# Nanobody variants against an Hpt domain-containing protein from *Sunxiuqinia elliptica*

Target, Hpt domain-containing protein: MSNKKNITSYSLKTVRAFAQDDEQSLRLILQSFVSSSQENLQRLKHDLKEGDSDELAELAHKMLAMFRQLEADEIVQLLKQLEEKNTPFEQREARAQQVIPLIEQLLQEIKTSYQLH

Binder, starting nanobody, numbered sequentially along the chain: QVQLVESGGGLVQAGGSLRLSCAASRRISVFTYLAWFRQAPGKEREFVAKINSSRGSTTYGDSVKGRFTISRDNAEYLVYLQMDSLKPEDTAVYYCAALLIYPDGGIYDVEFYWGQGTQVTVSS

A model of the two together, with the target as the first chain:
Amino acid sequence: MSNKKNITSYSLKTVRAFAQDDEQSLRLILQSFVSSSQENLQRLKHDLKEGDSDELAELAHKMLAMFRQLEADEIVQLLKQLEEKNTPFEQREARAQQVIPLIEQLLQEIKTSYQLH
Amino acid sequence: QVQLVESGGGLVQAGGSLRLSCAASRRISVFTYLAWFRQAPGKEREFVAKINSSRGSTTYGDSVKGRFTISRDNAEYLVYLQMDSLKPEDTAVYYCAALLIYPDGGIYDVEFYWGQGTQVTVSS
């Protein structure tokens, strides 16, 4: 089991079910997901830098919907904690620092596996 | 906000038929794909049927091919699943689903939508 390379678990089962034996559809769905997630990651980093607590929570909510489809449970749980506005910003900032590298790793694995941009 | 609402589920004897409907809050042509999935108790969600919104082409899961038909009403907000020659193993909650890929800020976004589900029970 020492040959596993990803830090967090995820599944492409839902995406593959929509794509069904159509490789072009699969690549389109995955490329759209990767591109959108990369943009959202940059916005997340910006919101952290600026201390924009409400913007951070709204962005986490948007990202949650997408990562649930990948069954990325660890990422989902961390995004839920970012979404909770009643938690002090410093605590949510700590959760954001945890989730960013996990999302970056997941996106890189998908990009490498499917030779996406 | 997109909403999908299934109807038409129920109890039917083996060999019987049912037609499920999915009412969408947006025109069917807006979505890239519309699909039906199902989930029996204790099992993973299973793909049933998909229709490509723009081309009308259809795809079916192996277990339902030849028995089920997905269709749509382009003038309305409806997708159908006609289920014929029903078997007890078709017993499940059936979910309407949609995939939307759309441009946003110079890139494409992707969104998945799911209905609440409708129960189909096939008795022997």
């Amino acid at each position: 089991m020492s040959n596993k390379k990803n830090i967090t678990s995820y599944s492409l089962k839902t995406v593959r079910a929509f794509a069904q034996d159509d490789e072009q559809s699969l690549r389109l769905i995955l490329q759209s997901f990767v591109s959108s997630s990369q943009e959202n990651l940059q916005r997340l980093k910006h919101d952290l830098k600026e201390g924009d607590s409400d913007e951070l929570a709204e962005l986490a909510h948007k990202m949650l919907a997408m990562f649930r489809q990948l069954e990325a449970d660890e990422i989902v749980q961390l995004l839920k904690q970012l979404e909770e506005k009643n938690t002090p910003f410093e605590q949510r900032e700590a959760r954001a620092q945890q989730v960013i590298p996990l999302i970056e790793q997941l996106l890189q694995e998908i990009k490498t596996s499917y030779q996406l941009h | 906000q997109v909403q999908l609402v299934e109807s038409g589920g129920g109890l039917v004897q083996a060999g019987g038929s049912l037609r499920l409907s999915c009412a969408a809050s947006r025109r069917i042509s807006v979505f890239t794909y519309l699909a039906w999935f199902r989930q029996a108790p204790g099992k993973e969600r299973e793909f049933v049927a998909k229709i490509n919104s723009s081309r009308g082409s259809t795809t079916y899961g192996d277990s339902v091919k030849g028995r089920f038909t997905i269709s749509r009403d382009n003038a309305e907000y409806l997708v159908y699943l006609q289920m014929d020659s029903l078997k007890p193993e078709d017993t499940a909650v059936y979910y309407c689903a949609a995939l939307l890929i759309y441009p946003d800020g110079g890139i494409y976004d992707v969104e998945f939508y799911w209905g609440q589900g409708t129960q189909v029970t096939v008795s022997s």

Every structure and every outcome below is a computed prediction, and none has been tested in the laboratory.

## p.Tyr33Lys + p.Asp109Asn

The first mutant, compared with the starting design as the current lead, combines p.Tyr33Lys in CDR1 with p.Asp109Asn in CDR3. Its predicted affinity decreases. Tyr33 lies against target Phe18 and Ser25 and hydrogen-bonds to Ser25; Lys33 keeps only the Phe18 contact. Asp109 hydrogen-bonds to target Ser36, whereas Asn109 makes only marginal contact with Ser32 and Ser36. Binder Lys50 also loses its hydrogen bond to the backbone of Ala19. A likely factor is the charge that lysine brings to nonpolar Phe18, but the two substitutions are not separated. The starting design remains the current lead.

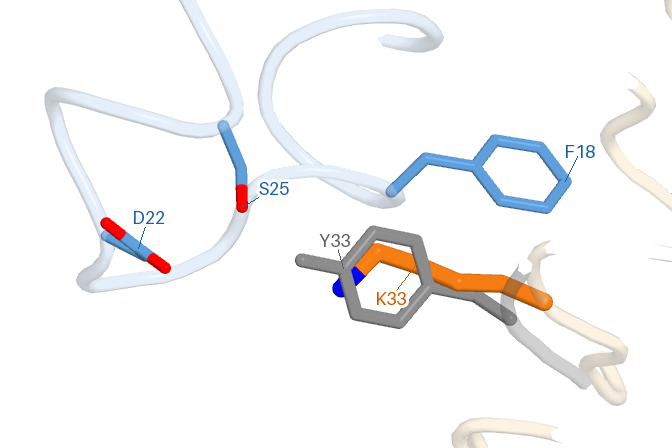
Close-up of p.Tyr33Lys, with the old side chain in gray, the new one in orange and target residues Phe18, Asp22 and Ser25 in blue. Each close-up shows one of several predicted models, with close polar atoms joined by dashes; the description keeps to bonds found in a majority of the models.

## p.Leu99Phe + p.Phe112Gln

Both substitutions, p.Leu99Phe and p.Phe112Gln, fall in CDR3, and together they are predicted to be severely damaging. In the current lead, Leu99 sits against target Phe18 and Ile29, while Phe112 covers Thr14, Phe18 and Gln69. The mutant has no reliably predicted placement on the target, so its new contacts cannot be read. One plausible contribution is the exchange of a large aromatic ring for polar glutamine beside Phe18. The starting design stays in place.

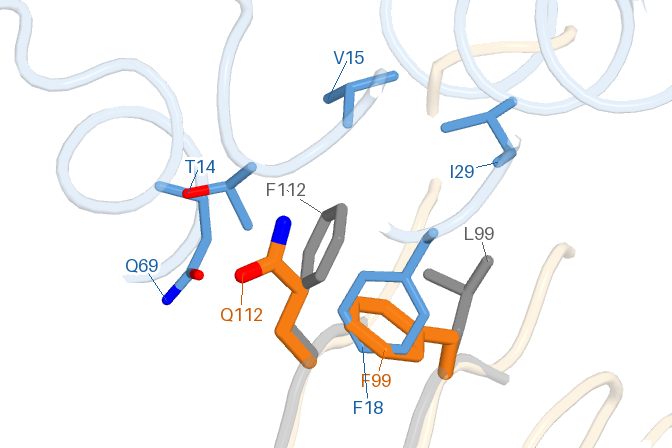
Close-up of p.Leu99Phe and p.Phe112Gln, the variant laid onto the earlier design's pose, with target residues Thr14, Val15, Phe18, Ile29 and Gln69.

## p.Leu99Val + p.Ile101Gln

This mutant joins p.Leu99Val to p.Ile101Gln, again in CDR3, and scores far below the current lead. Leu99 touches target Phe18 and Ile29, and Ile101 touches Leu28 and Ile29, so both belong to a nonpolar patch. Once more the predicted binding arrangement is too uncertain to compare contacts. Polar glutamine probably suits Leu28 and Ile29 less well than isoleucine does, though the shortened residue 99 may matter too. Neither substitution is kept.

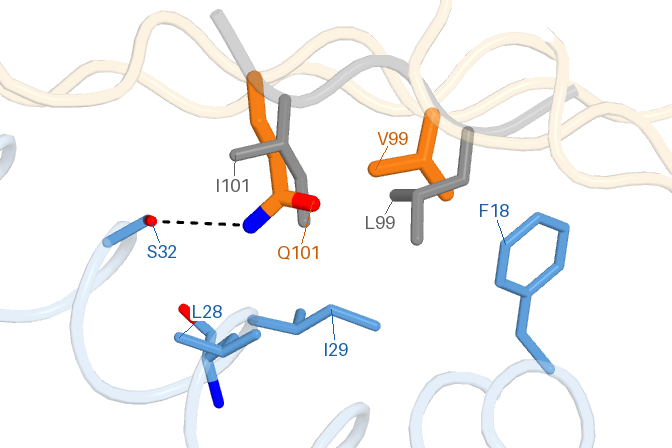
Close-up of p.Leu99Val and p.Ile101Gln, with target residues Phe18, Leu28, Ile29 and Ser32.

## p.Asp109Gly + p.Phe112Val

With p.Asp109Gly and p.Phe112Val, both in CDR3, predicted affinity is essentially unchanged. Asp109 gives up its hydrogen bond to target Ser36, but the backbone of Gly109 forms one to Ser32. Val112 still meets Phe18 and Gln69 and no longer reaches Thr14. Elsewhere, Ala97 gains contact with Phe18, and the backbones of Tyr102 and Gly106 hydrogen-bond to Ser32 and Ser36, while Ile107 loses Ser35 and Glu39. These gains and losses may roughly cancel. The pair is tolerated but not carried forward.

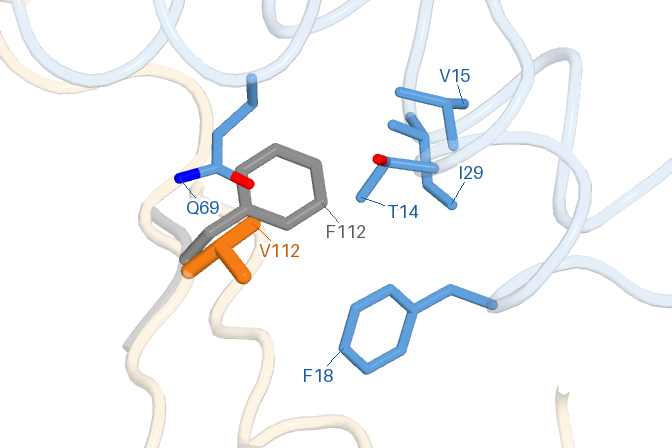
Close-up of p.Phe112Val, with target residues Thr14, Val15, Phe18, Ile29 and Gln69.

## p.Val30Gly + p.Tyr33Ile

Here two CDR1 substitutions, p.Val30Gly and p.Tyr33Ile, are predicted to improve binding. Residue 30 has no steady target contact before or after. Ile33 retains the contact with target Phe18 but loses Tyr33's contact and hydrogen bond with Ser25. Ala97 now touches Phe18, while Phe47 loses Ala17 and Lys50 loses its side-chain packing against Phe18. Nonpolar isoleucine is compatible with Phe18, yet the contact list is shorter overall and does not explain the gain. Both substitutions enter the current lead.

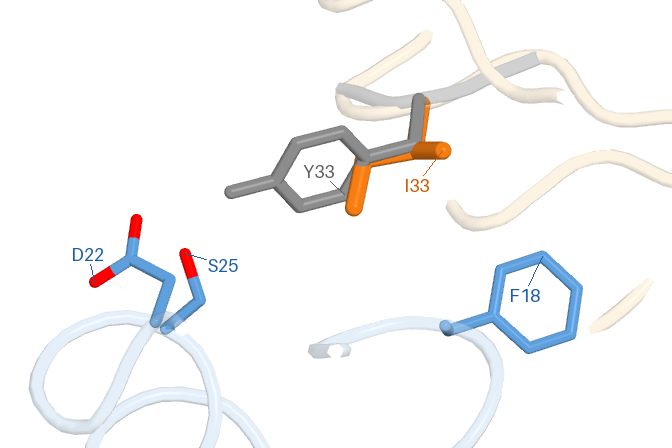
Close-up of p.Tyr33Ile, with target residues Phe18, Asp22 and Ser25.

## p.Lys50Met + p.Ala97Trp

The mutant carrying p.Lys50Met in CDR2 and p.Ala97Trp in CDR3 has a strongly negative predicted effect. In the current lead, the Lys50 side chain hydrogen-bonds to the backbone of target Phe18 and Ala19 and lies along Gln20; small Ala97 touches Phe18. The altered interface is not modelled with confidence. Methionine cannot replace lysine's hydrogen bonds, which may account for part of the drop, but bulky tryptophan at 97 is an equally open suspect. The current lead is unchanged.

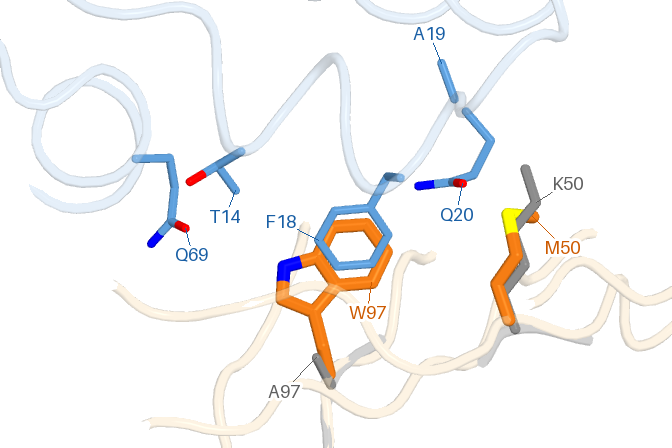
Close-up of p.Lys50Met and p.Ala97Trp, the variant laid onto the earlier design's pose, with target residues Thr14, Phe18, Ala19, Gln20 and Gln69.

## p.Asp109Glu + p.Val110Met

Neighboring CDR3 positions change in p.Asp109Glu + p.Val110Met, and predicted affinity decreases greatly. Asp109 of the current lead hydrogen-bonds to target Ser36 and forms a salt bridge with Lys62. Glu109 keeps the hydrogen bond but only rests against Lys62. Val110 touches Ser32 and Phe33; Met110 touches those two plus Ile29 and Met66. More contacts at 110 therefore do not bring a better score. The weakened charge pairing may contribute, although it hardly accounts for so large a loss. Neither change is retained.

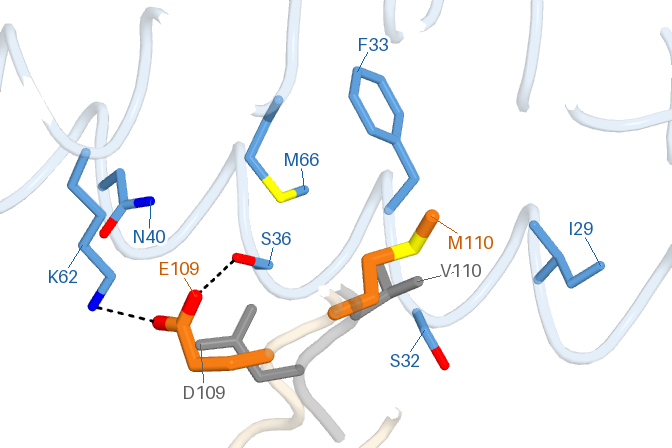
Close-up of p.Asp109Glu and p.Val110Met, with target residues Ile29, Ser32, Phe33, Ser36, Asn40, Lys62 and Met66.

## p.Tyr108Arg + p.Asp109Glu

In this mutant p.Asp109Glu returns, now beside p.Tyr108Arg in CDR3, and the combination is predicted to be advantageous. Tyr108 has only slight contact with target Ser32 and Ser36, whereas Arg108 lies against Leu28. Glu109 preserves both the hydrogen bond to Ser36 and the salt bridge with Lys62. Ala35 gains contact with Phe18, and Ile107 with Ser36. Retaining a negative charge opposite Lys62 fits the result, but the share owed to Arg108 is unknown. Both substitutions are carried forward.

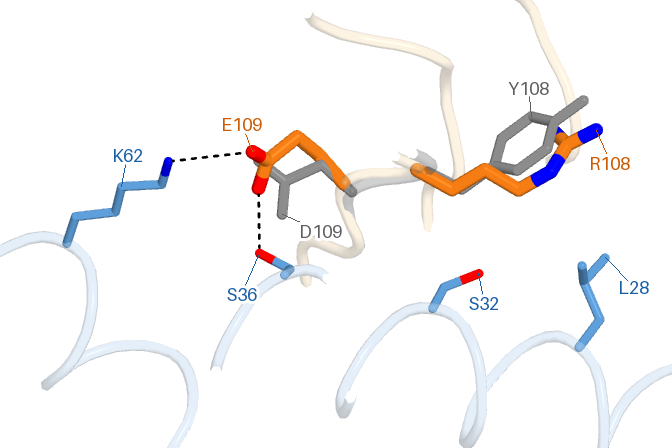
Close-up of p.Tyr108Arg and p.Asp109Glu, with target residues Leu28, Ser32, Ser36 and Lys62.

## p.Phe31Trp + p.Ile107Val

Pairing p.Phe31Trp in CDR1 with p.Ile107Val in CDR3 gives a mutant that scores above the current lead. Phe31 contacts only target Leu28; Trp31 contacts Ser25, Leu28 and Ile29. At 107, valine keeps isoleucine's contacts with Ser36 and Glu39 and adds Ser35. Tryptophan's larger aromatic surface probably helps it cover more of the nonpolar patch, though the effect of Val107 is not isolated. The new current lead includes both.

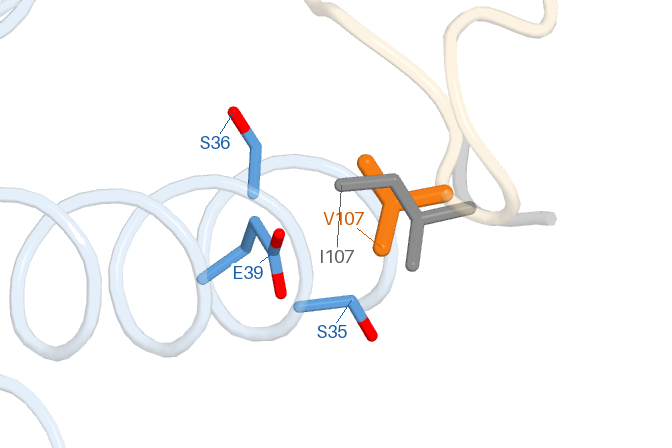
Close-up of p.Ile107Val, with target residues Ser35, Ser36 and Glu39.

## p.Leu99Ile + p.Val107His

Two CDR3 substitutions, p.Leu99Ile and p.Val107His, are together predicted to impair binding. Ile99 contacts the same target residues as Leu99, Phe18 and Ile29. His107 still meets Ser36 and Glu39 but loses Ser35. Histidine is larger and more polar than valine and may fit this site less well; a subtler effect of reshaping residue 99 cannot be excluded. The current lead keeps Leu99 and Val107.

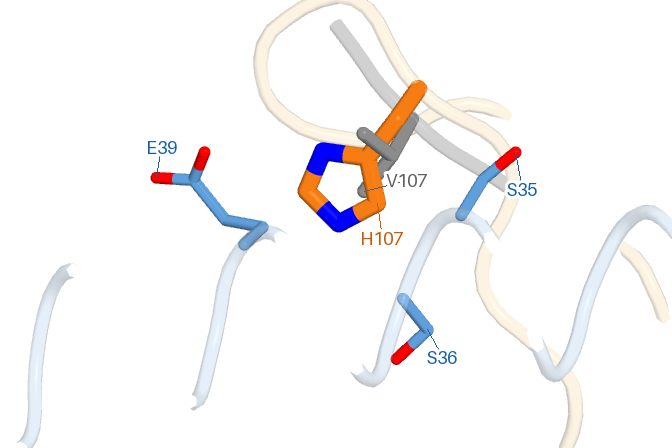
Close-up of p.Val107His, with target residues Ser35, Ser36 and Glu39.

## p.Ala35Asn + p.Ala98Gly

For p.Ala35Asn in CDR1 with p.Ala98Gly in CDR3, the predicted effect is strongly negative. Asn35 still touches target Phe18, as Ala35 does, and residue 98 remains at the edge of Phe18. The visible loss is elsewhere: Trp31 gives up Ser25, Leu28 and Ile29. Asparagine places a polar group where a small nonpolar one sat, a possible cause, but the contacts do not show how either substitution displaces Trp31. Neither is adopted.

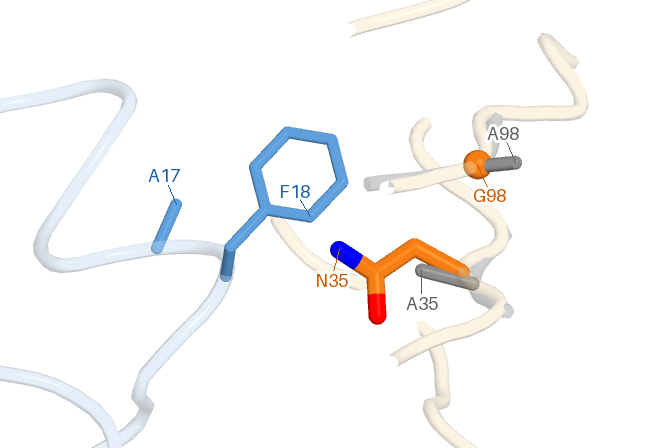
Close-up of p.Ala35Asn and p.Ala98Gly, with target residues Ala17 and Phe18.

## p.Ala98Gly + p.Val110Ser

Now p.Ala98Gly is combined with p.Val110Ser, also in CDR3, and the mutant falls far below the current lead in predicted affinity. Residue 98 again makes only slight contact with target Phe18. Val110 rests firmly against Ser32, Phe33 and Met66; Ser110 makes only weak contact with these and Ile29. Phe112 gains Ile29, but Trp31 loses all three of its target contacts. Serine's smaller, more polar side chain plausibly weakens the hold on Phe33 and Met66. The current lead stands.

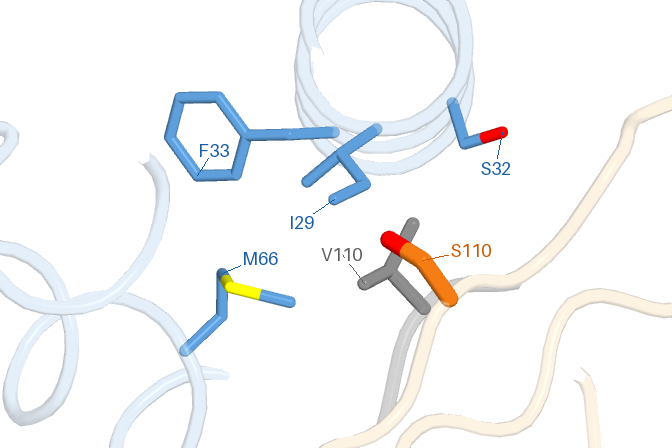
Close-up of p.Val110Ser, with target residues Ile29, Ser32, Phe33 and Met66.

## p.Ala97Gly + p.Ala98Leu

Adjacent CDR3 residues change in p.Ala97Gly + p.Ala98Leu, and the mutant scores level with the current lead. Gly97 has a thinner contact with target Phe18 than Ala97, as expected when a methyl group is removed. Leu98, despite its size, touches Phe18 no more firmly than Ala98. The pair is predicted to be tolerated, but it is not carried forward.

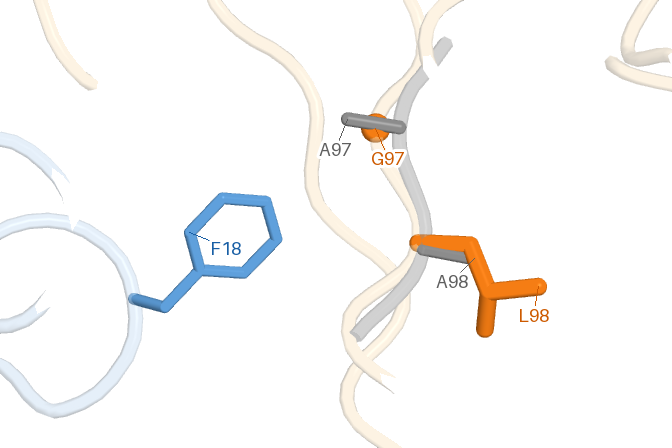
Close-up of p.Ala97Gly and p.Ala98Leu, with target residue Phe18.

## p.Ile33Thr + p.Glu109Leu

Joining p.Ile33Thr in CDR1 to p.Glu109Leu in CDR3 is predicted to be highly damaging. Thr33 still contacts target Phe18. Leu109 rests against Lys62 but loses Glu109's salt bridge to it and the hydrogen bond to Ser36, and Trp31 again loses Ser25, Leu28 and Ile29. Leucine cannot supply the negative charge that pairs with Lys62, a likely part of the loss, although threonine's contribution is not separated. The current lead does not change.

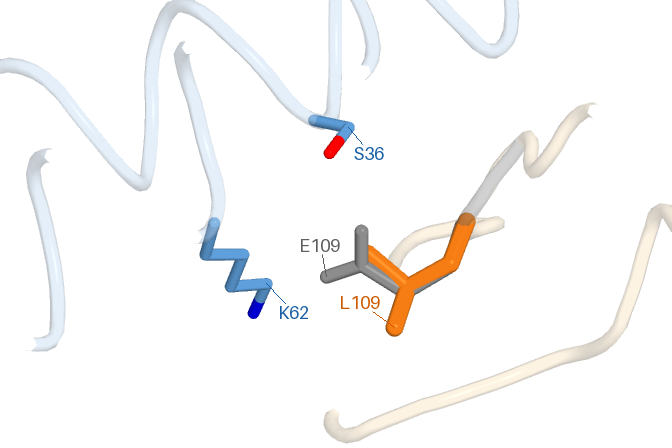
Close-up of p.Glu109Leu, with target residues Ser36 and Lys62.

## p.Lys50Leu + p.Leu99Tyr

This mutant carries p.Lys50Leu in CDR2 and p.Leu99Tyr in CDR3, and its predicted affinity decreases sharply. Lys50 hydrogen-bonds to the backbone of target Phe18 and Ala19 and touches Gln20, while Leu99 bridges Phe18 and Ile29. No dependable interface is predicted after the change. Leucine, like methionine, cannot make lysine's hydrogen bonds; the larger, more polar tyrosine may add to the problem. Both original residues stay.

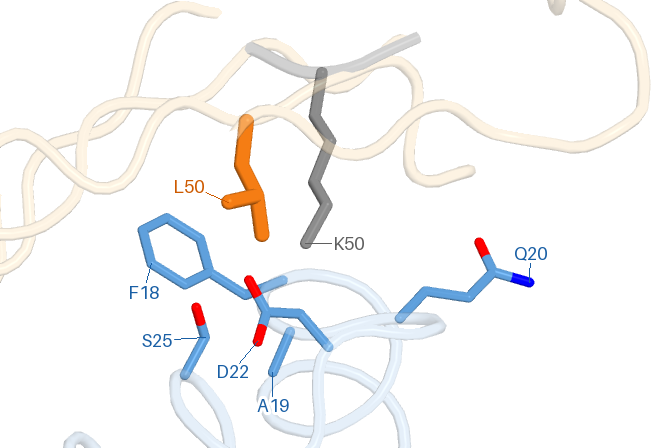
Close-up of p.Lys50Leu, with target residues Phe18, Ala19, Gln20, Asp22 and Ser25.

## p.Leu99Ser + p.Val110Thr

With p.Leu99Ser and p.Val110Thr, both in CDR3, binding is predicted to be greatly impaired. Leu99 contacts target Phe18 and Ile29; Val110 contacts Ser32, Phe33 and Met66. The model does not settle on a trustworthy arrangement for the mutant. Both replacements are more polar than the residues they displace, which probably suits these largely nonpolar contacts poorly. Neither is kept.

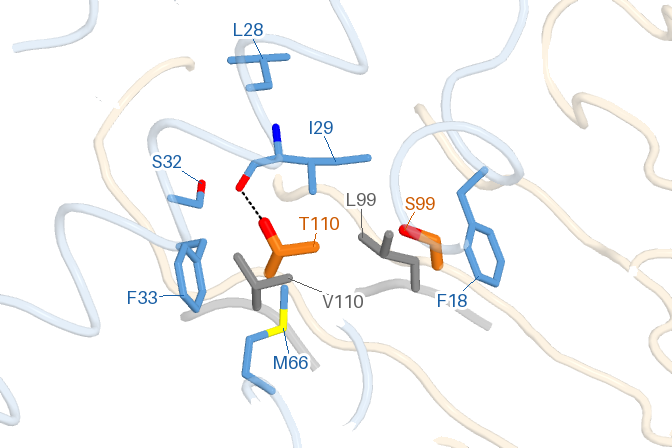
Close-up of p.Leu99Ser and p.Val110Thr, with target residues Phe18, Leu28, Ile29, Ser32, Phe33 and Met66.

## Best design and what the target favors

The overall best is the mutant that introduced Trp31 and Val107. Relative to the start, it carries p.Val30Gly + p.Phe31Trp + p.Tyr33Ile + p.Ile107Val + p.Tyr108Arg + p.Asp109Glu, and its predicted affinity is far higher.

Final nanobody: QVQLVESGGGLVQAGGSLRLSCAASRRISGWTILAWFRQAPGKEREFVAKINSSRGSTTYGDSVKGRFTISRDNAEYLVYLQMDSLKPEDTAVYYCAALLIYPDGGVREVEFYWGQGTQVTVSS

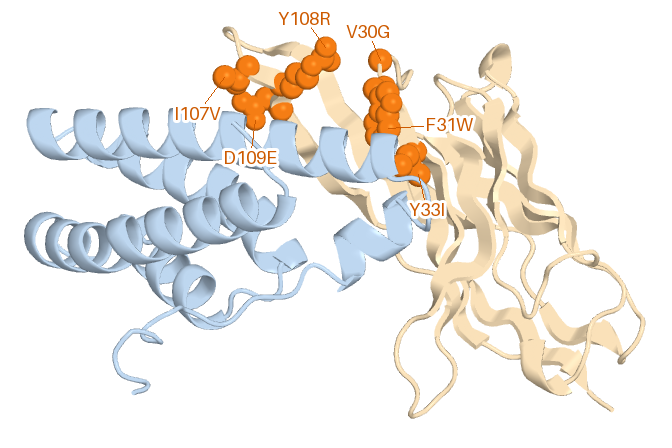
The whole final complex, with the target in pale blue, the binder in pale orange and the side chains that differ from the start as orange spheres.

The predictions favor a nonpolar core around target Phe18, Leu28 and Ile29. Leu99 is its most consistent element: phenylalanine, valine, isoleucine, serine and tyrosine all appear in lower-scoring mutants, though always with a partner. Ile101 supports the same patch, and Trp31 covers it broadly. At 33, isoleucine appears in a better design, lysine and threonine in worse ones. Phe112 seems replaceable by valine, while glutamine accompanies a large loss.

Polar contacts are best placed around that core. Lys50 is favored for its hydrogen bonds to the backbone of Phe18 and Ala19; both nonpolar replacements accompany large losses. An acidic residue at 109 suits Lys62 and Ser36, but the score also depends on its partners: glutamate appears in both a poor and a good mutant, and glycine is tolerated once.

Near target Ser32, Phe33 and Met66, valine at 110 is favored over methionine, serine and threonine. Valine at 107 also looks suitable, and histidine less so. The predictions advise against polar residues in the core, against losing Lys50, and against judging a design by its number of contacts. Because every mutant carries two substitutions, each of these preferences remains provisional.